# Minibinder variants against a Chloroflexota cysteine dioxygenase

Target, cysteine dioxygenase from Chloroflexota: MDKNDQINQFVEFSKEIIKTEGINEETLSKISKELSKLSNIEDLFRFGNHRGRGANAAESYVLYEDADPHGPVLQLAKFDGPTAIHNHGSWGALCGYIREQYYTQWIVEETDDTKVTQTLDTIIKPGDYVYWPDVPNDIHKQIPVEDDAWVIIYMGRNAFDTERIVYD

Starting minibinder: LNSKYYTEESKVVVIELDGNKVNVHYEITFKLPKRELVVNAPFQYDLGDSEEKVEERRESALKRLMAMRKRMRKKAKEELERNAKQ

In silico complex, binder last:
């Protein structure tokens, strides 16, 4: 399957800015804004490799997977119901693609790392974007407004094996 | 559950994908008093793959899952001990 030039340009941009400036508030903001431009691509699924996920994602299409297991992954994902409040083990950015979802973001409390405090509560519509920092405040919850809501997700890749924390 | 213990719950999720692929996830959830810890190891195969190839991938995923399980058991026990000393 041929790669789209816009996808390649995004990946090259994001990897270069991470390499030269690192992961921080400013770079994540720039990356998420550039990620949102991909939401304008018709039928983005055609550029992805279809892959299922565990209980949280009902379905996904991988648009880019770095050869380095610690490098980033870019995917389309949908969820068939509310996720738990959970971490990712990585920074990330997310953009609405099809339909809407409720989105909350959280940080770990300074005095008790089993408790989290909400820092963002919003609705993600197609083209809207958000980002979250690296560990430990890489925590969110997603609730699709209706069936077949899709997002574009870009994050530092864990290996195929995952270790996650689920919060109340 | 008693705050002095954790429990382990295992599940296997099998997902058939377009293009004759099967994605399998082995998952273990560690339920602690204050939060959950979850480990997951996946593997994937094509429906046309040989039984030997599928089993090799399954064995690799289970081996990786057991390594994660061992690390998480240690983490879970340390969290319980820390909580008990408070």
């Amino acid at each position: 399957m041929d790669k789209n030039d816009q996808i390649n340009q995004f990946v090259e941009f994001s990897k270069e800015i991470i390499k030269t400036e690192g992961i921080n508030e400013e770079t994540l903001s720039k990356i998420s804004k550039e990620l949102s431009k991909l939401s304008n691509i018709e039928d983005l699924f055609r550029f992805g490799n279809h892959r299922g996920r565990g209980a949280n994602a009902a379905e996904s299409y991988v648009l880019y997977e770095d050869a380095d297991p610690h490098g980033p992954v870019l995917q389309l994902a949908k969820f068939d119901g509310p996720t738990a409040i959970h971490n990712h083990g990585s920074w990330g950015a997310l953009c609405g693609y099809i339909r809407e979802q409720y989105y909350t973001q959280w940080i770990v409390e300074e005095t008790d790392d089993t408790k989290v405090t909400q820092t963002l509560d919003t609705i993600i519509k197609p083209g809207d974007y958000v980002y979250w920092p690296d560990v430990p405040n890489d925590i969110h919850k997603q609730i699709p407004v209706e069936d077949d809501a899709w997002v574009i997700i870009y994050m530092g890749r864990n290996a195929f094996d995952t270790e996650r924390i689920v919060y109340d | 559950l008693n705050s002095k213990y954790y429990t382990e719950e295992s599940k296997v999720v099998v997902i058939e994908l377009d293009g004759n692929k099967v994605n399998v996830h082995y998952e273990i959830t560690f339920k602690l008093p204050k939060r959950e810890l979850v480990v997951n190891a996946p593997f994937q195969y094509d429906l046309g793959d040989s039984e030997e190839k599928v089993e090799e991938r399954r064995e690799s995923a289970l081996k990786r899952l057991m390594a994660m399980r061992k690390r998480m058991r240690k983490k879970a026990k340390e969290e319980l001990e820390r909580n008990a000393k408070q």

All structures were modelled, and all effects on binding were computed from those models rather than measured.

## E36I/V38Q

The binder's third strand paired with a target strand, its Glu36 and Val38 forming backbone hydrogen bonds with target Val166 and Arg164, respectively. Val38 also rested against that arginine. Predicted affinity rose with E36I/V38Q, and this candidate became the baseline.

Both backbone bonds survived. Ile36 added packing against target Val166, while binder Asn40 gained contact with target Ala55 and a hydrogen bond to target Thr162. These gains may have outweighed the losses, which included the salt bridge from binder Glu27 to target Arg164.

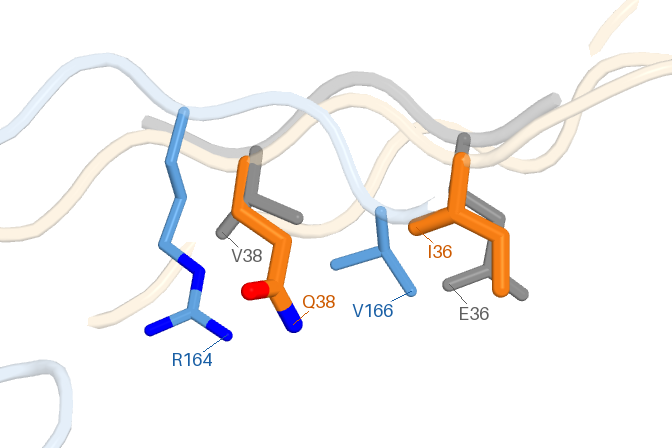
E36I and V38Q beside target Arg164 and Val166, with old side chains in gray, new ones in orange and target residues in blue. Dashes in these pictures mark polar contacts in a single prediction; the text counts only contacts that most of the models share.

## R35F/I36Y/Q44V

Binder Arg35 formed a salt bridge and a hydrogen bond with target Asp113, Ile36 touched target Val166, and Gln44 bonded to the backbone of target His50. With all three replaced, the modelled interaction got much weaker.

No reliable binding arrangement emerged. Phenylalanine and valine side chains cannot make the polar bonds that were removed, which may have loosened both ends of the strand.

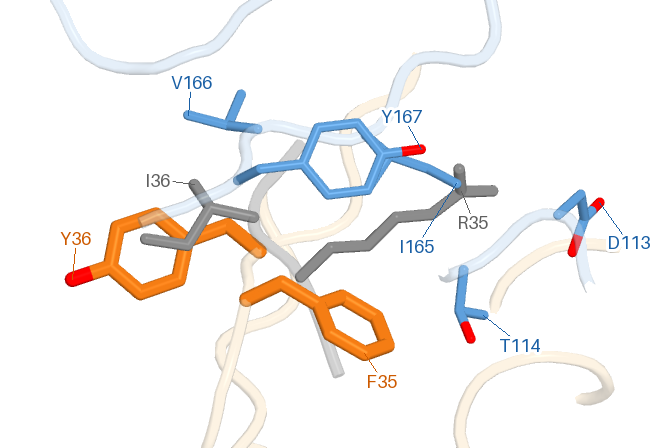
R35F and I36Y near target Asp113, Thr114, Ile165 and Val166.

## K21F/M68K/R71V

Binder Lys21 bonded to the backbone of target His50. On the binder's helix, Met68 lay against target Asp161 and Glu163, and Arg71 formed a salt bridge with the latter. The candidate was a far poorer predicted binder.

It could not be placed with confidence. Losing the helix's packing and salt bridge was a plausible cause, despite the new lysine near the target's acids.

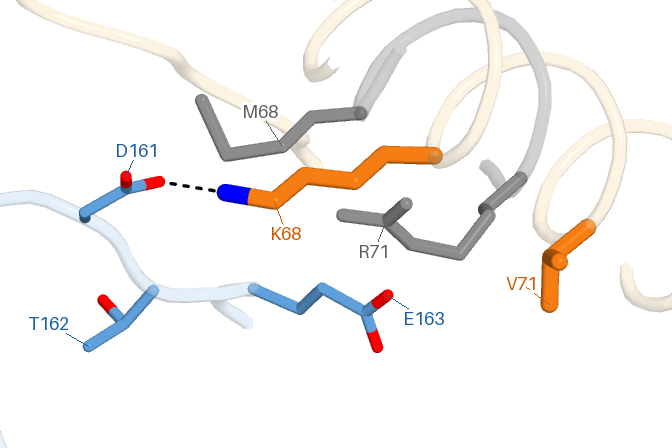
M68K and R71V beside target Asp161, Thr162 and Glu163.

## H25L/V39I/A41M/R64I

Binder His25 touched target Ala55, and Val39 touched target Glu163. Target Asp161 was grazed by binder Ala41 and held in a salt bridge by binder Arg64. Predicted affinity fell sharply after the four changes.

The binding mode was uncertain. Two hydrophobic replacements near target Asp161 may have crowded it while removing its positive partner.

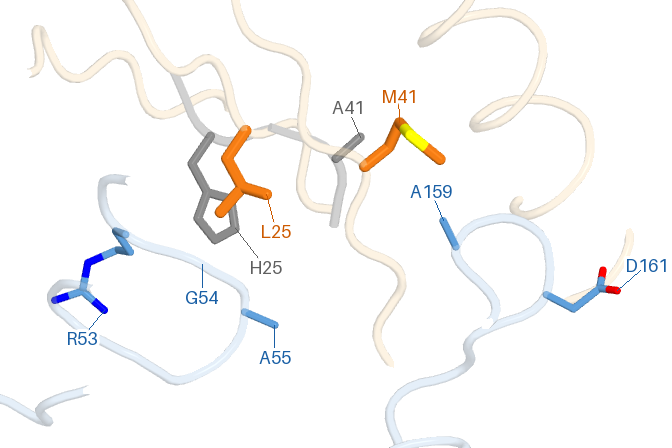
H25L and A41M with target Arg53, Ala55, Ala159 and Asp161.

## D18H/L37E/Q44D/R82K

Binder Asp18 and Gln44 both hydrogen-bonded to target His50, Leu37 sat against target Ile165, and Arg82 paired with target Asp113. This candidate was expected to be a much weaker binder.

Its contacts could not be established. Glutamate is a poor match for the target's nonpolar Ile165, making L37E one suspect among the four changes.

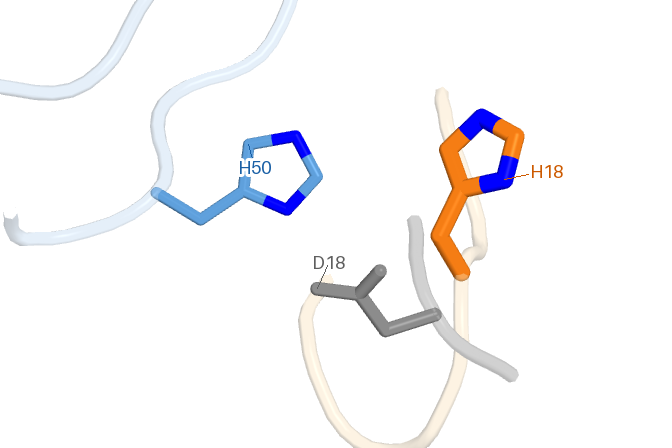
D18H beside target His50, with the variant superimposed on the baseline's pose.

## K21R/R64A/R71A

Binder Lys21 reached the backbone of target His50, while Arg64 and Arg71 formed salt bridges with target Asp161 and Glu163. Replacing them made the modelled interaction far weaker.

The model found no dependable placement. K21R conserved charge, so stripping both salt bridges from the helix seemed the likelier cause.

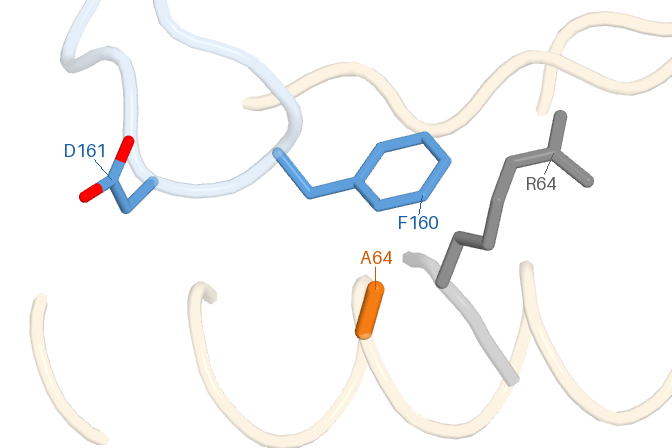
R64A next to target Phe160 and Asp161.

## L17S/R35N/N40L/R64T

Binder Leu17 covered target His50 through Gly52, and Asn40 hydrogen-bonded to target Thr162. The binder's Arg35 and Arg64 paired with target Asp113 and Asp161. A large fall in predicted affinity followed these changes.

The complex was too uncertain to interpret in detail. Giving up two positive charges, a hydrophobic contact and a hydrogen-bonding amide probably disturbed several patches at once.

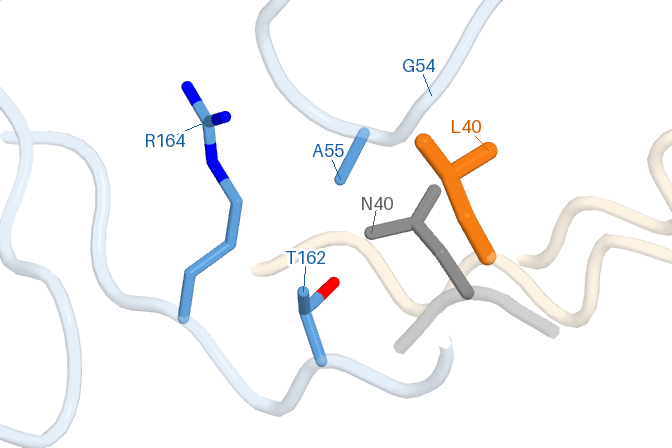
N40L among target Ala55, Thr162 and Arg164, with the variant overlaid on the baseline's pose.

## L17K/D18S/V39A/Q44R

Binder Leu17, Asp18 and Gln44 gathered around target His50 and Arg51, while Val39 touched target Glu163. The candidate was a poorer predicted binder than the baseline.

Lys17 made no lasting contact, Ser18 and Ala39 only brushed the target, and Arg44 sat close to the positive target Arg51. Binder Glu16 gained a hydrogen bond to the backbone of target Arg53, but lost packing and charge repulsion probably counted for more.

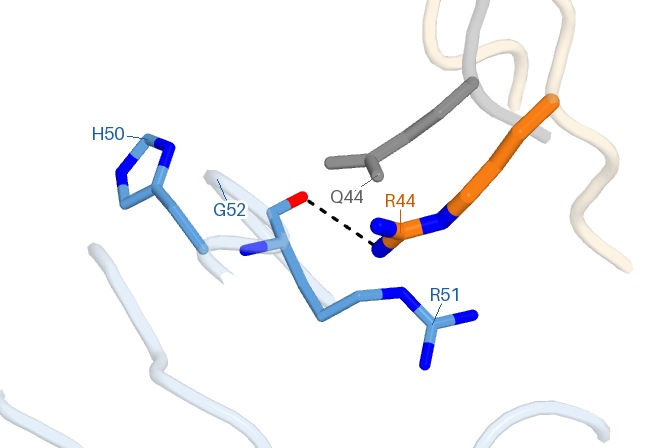
Q44R beside target His50, Arg51 and Gly52.

## R64N/M72D

On the binder's helix, Arg64 formed a salt bridge with target Asp161 and Met72 leaned on target Glu163. Predicted affinity fell steeply with this pair of changes.

No trustworthy complex was obtained. Removing a positive charge and adding a negative one probably made the helix a poor partner for the two target acids.

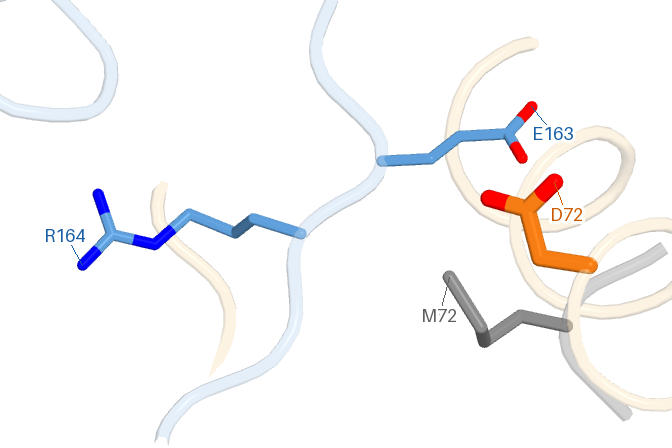
M72D near target Glu163 and Arg164, with the variant placed in the baseline's pose.

## K21G/R35Y/N40E/E79R

Binder Lys21 bonded to target His50, Arg35 to target Asp113 and Asn40 to target Thr162, while Glu79 just reached target Thr114. The modelled interaction got weaker.

Glu40 formed a new salt bridge with target Arg164, as did Arg79 with target Asp113. However, Gly21 lost contact, Tyr35 touched only target Thr114, and binder Leu17 left target Gly52. The added charge pairs apparently did not repay the lost hydrogen bonding and packing.

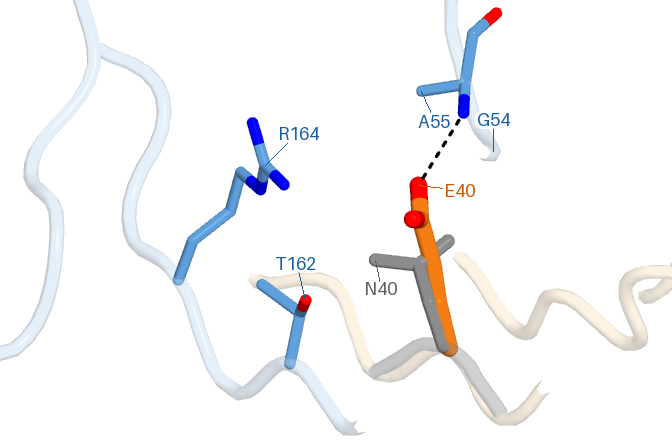
N40E among target Gly54, Ala55, Thr162 and Arg164.

## I36S/Q38V/P42H

Binder Ile36 and Gln38 paired through their backbones with target Val166 and Arg164, with Ile36 also supplying packing. Binder Pro42 rested on target Phe160. The candidate was expected to be a stronger binder and became the baseline.

Ser36 kept only its backbone bond. The restored Val38 again packed against target Arg164, which regained its salt bridge to binder Glu27. His42 retained the contact with target Phe160 and added hydrogen bonds to target Arg51 and Asp161, the latter through its own backbone. Unlike proline, histidine has a backbone NH and a polar ring, which may have helped, although its contribution was not isolated.

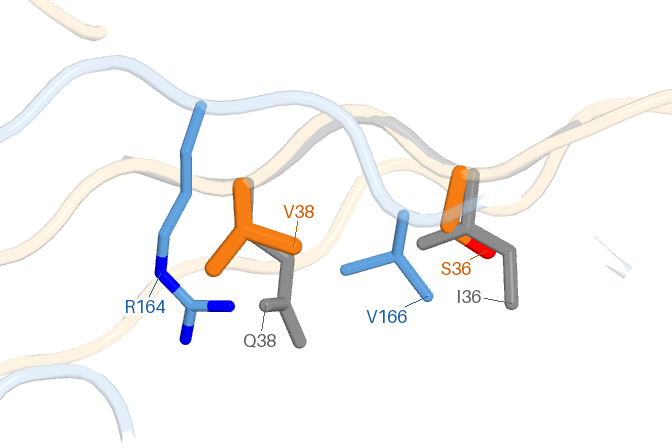
I36S and Q38V alongside target Arg164 and Val166.

## H25F/K70E

Binder His25 touched target Arg53 and hydrogen-bonded to its backbone, whereas binder Lys70 had no consistent target contact. Predicted affinity was essentially unchanged, and the baseline was kept.

Phe25 lay along target Arg53, Gly54 and Ala55, and binder Asn23 picked up a bond to the backbone of target Arg53. Glu70 stayed off the interface. Broader packing and the substitute bond may have balanced the loss of the histidine.

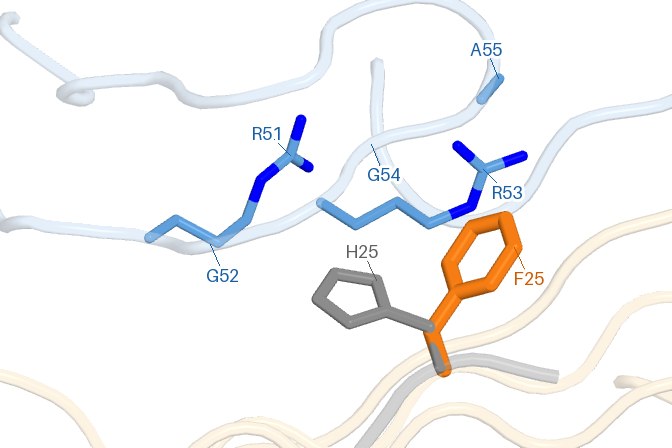
H25F against the target stretch from Arg51 to Ala55.

## N23L/E27R/Q44M/E79P

Binder Glu27 formed a salt bridge with target Arg164, and Gln44 bonded to the backbone of target His50. Binder Asn23 lightly touched target Arg51 and Gly52, as Glu79 did target Thr114. The result was a much poorer predicted binder.

Its position on the target was unresolved. Arg27 may have repelled target Arg164, and Pro79 may have distorted the binder's helix.

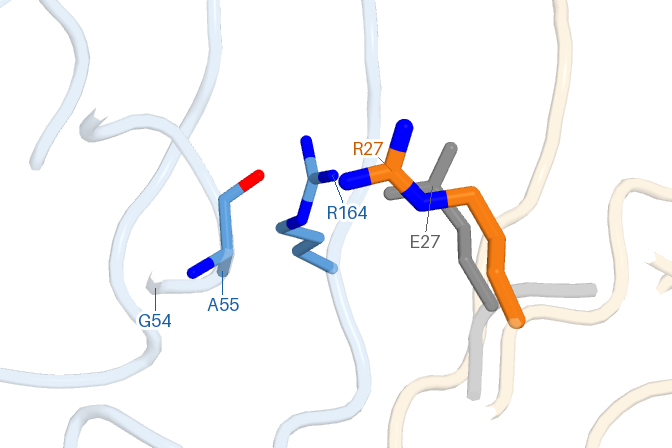
E27R near target Gly54, Ala55 and Arg164, with the variant superimposed on the baseline's pose.

## H25L/V38W

Binder His25 bonded to the backbone of target Arg53, and Val38 lay against target Arg164. With leucine and tryptophan in their places, predicted affinity fell.

Leu25 made only glancing contact with the target loop. Trp38 kept the backbone pairing but packed against target Val166 instead, and target Arg164 lost its bonds to binder Glu27 and Asn40. The bulky ring may have disturbed that network, though the missing histidine bond could also have mattered.

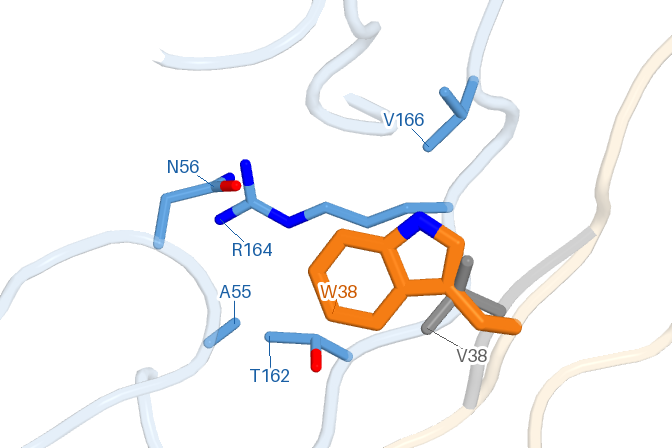
V38W among target Ala55, Thr162, Arg164 and Val166.

## H42R/R64Y

Binder His42 contacted target Arg51, Phe160 and Asp161, and binder Arg64 formed a salt bridge with that aspartate. The modelled interaction became much weaker.

No convincing bound structure resulted. Tyrosine could not sustain the salt bridge, and Arg42 may have brought positive charge too close to target Arg51.

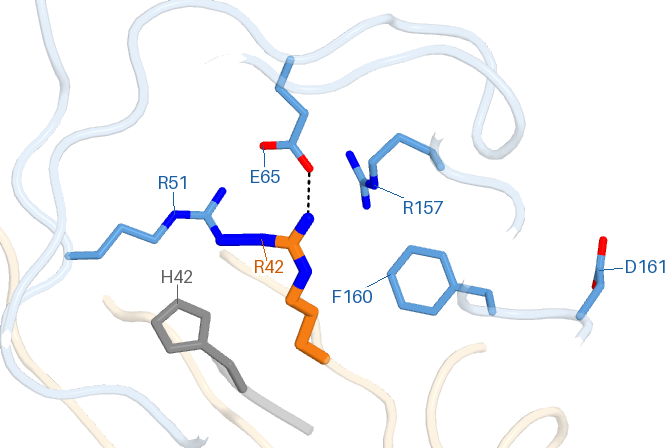
H42R with target Arg51, Glu65, Arg157, Phe160 and Asp161.

## R35E/N40V/H42N/Q44F

All four binder residues made hydrogen bonds: Arg35 to target Asp113, Asn40 to target Thr162 and Arg164, His42 to target Arg51 and Asp161, and Gln44 to target His50. The candidate was expected to be a far weaker binder.

Its interface could not be modelled reliably. Likely liabilities were the loss of polar side chains at binder positions 40 and 44 and a new negative charge near target Asp113.

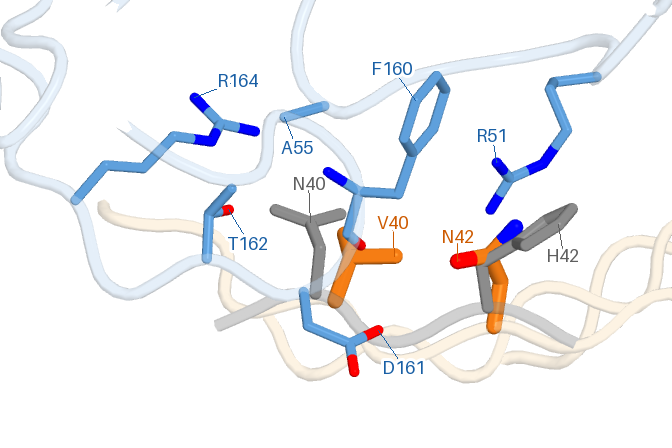
N40V and H42N near target Arg51, Asp161, Thr162 and Arg164, with the variant overlaid on the baseline's pose.

## I15Q/E16V/E27S/R64K

Binder Ile15 and Glu16 had no persistent target contacts, while Glu27 and Arg64 formed salt bridges with target Arg164 and Asp161. Predicted affinity rose, and all four changes were kept.

Gln15 packed against target Gly52 and Arg53 and hydrogen-bonded to target Glu59 and the backbones of target Arg53 and Ala58. Lys64 preserved its salt bridge, whereas Val16 and Ser27 did not engage the target. The glutamine's amide, able both to donate and to accept hydrogen bonds, was the likeliest source of the gain, but it was not tested alone.

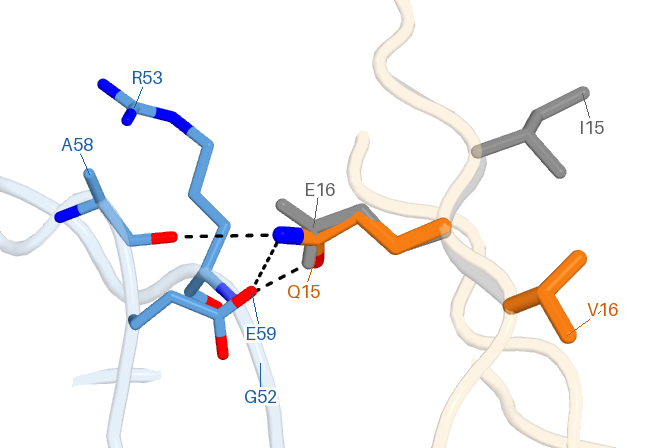
I15Q and E16V near target Gly52, Arg53, Ala58 and Glu59, with the previous binder superimposed on the new pose.

## I15Q/E16V/E27S/E36S/P42H/R64K

The last candidate, with these six net changes, was the best overall. It was a far better predicted binder than the start, and its interface was modelled with confidence.

Final sequence: LNSKYYTEESKVVVQVLDGNKVNVHYSITFKLPKRSLVVNAHFQYDLGDSEEKVEERRESALKKLMAMRKRMRKKAKEELERNAKQ

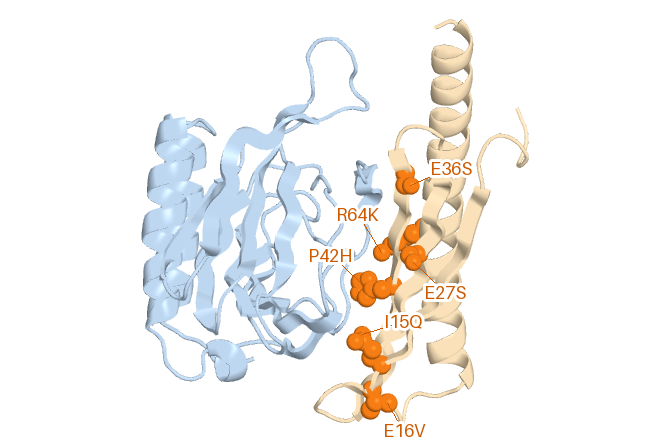
The final complex, with the target in pale blue, the binder in pale orange and side chains that differ from the start as orange spheres.

## What the predictions favored

The predictions favored a binder strand whose positions 36, 38 and 40 paired with the backbone of target Val166, Arg164 and Thr162. Position 36 accepted varied side chains, and 38 accepted valine or glutamine. The best design supported this pairing with a polar Asn40, a hydrophobic Leu37 on target Ile165, a positive Arg35 by target Asp113, and a hydrogen-bonding His42 by target Phe160 and Asp161.

On the binder's helix, the preferred pattern was positive charge at 64 and 71, opposite target Asp161 and Glu163, with methionines packing at 68 and 72. Arginine or lysine served at 64. Every candidate with a neutral residue there fared far worse, though each carried other changes too. Around target His50 to Gly54, the models favored packing from binder Leu17, histidine or phenylalanine at 25, and hydrogen-bonding glutamines at 15 and 44.

Because changes always came in groups, the features to avoid remained inferences. The predictions argued against acids at binder positions 35, 37 and 72, a very bulky residue at 38, nonpolar side chains at 40 and 44, and added positive charge near target Arg51.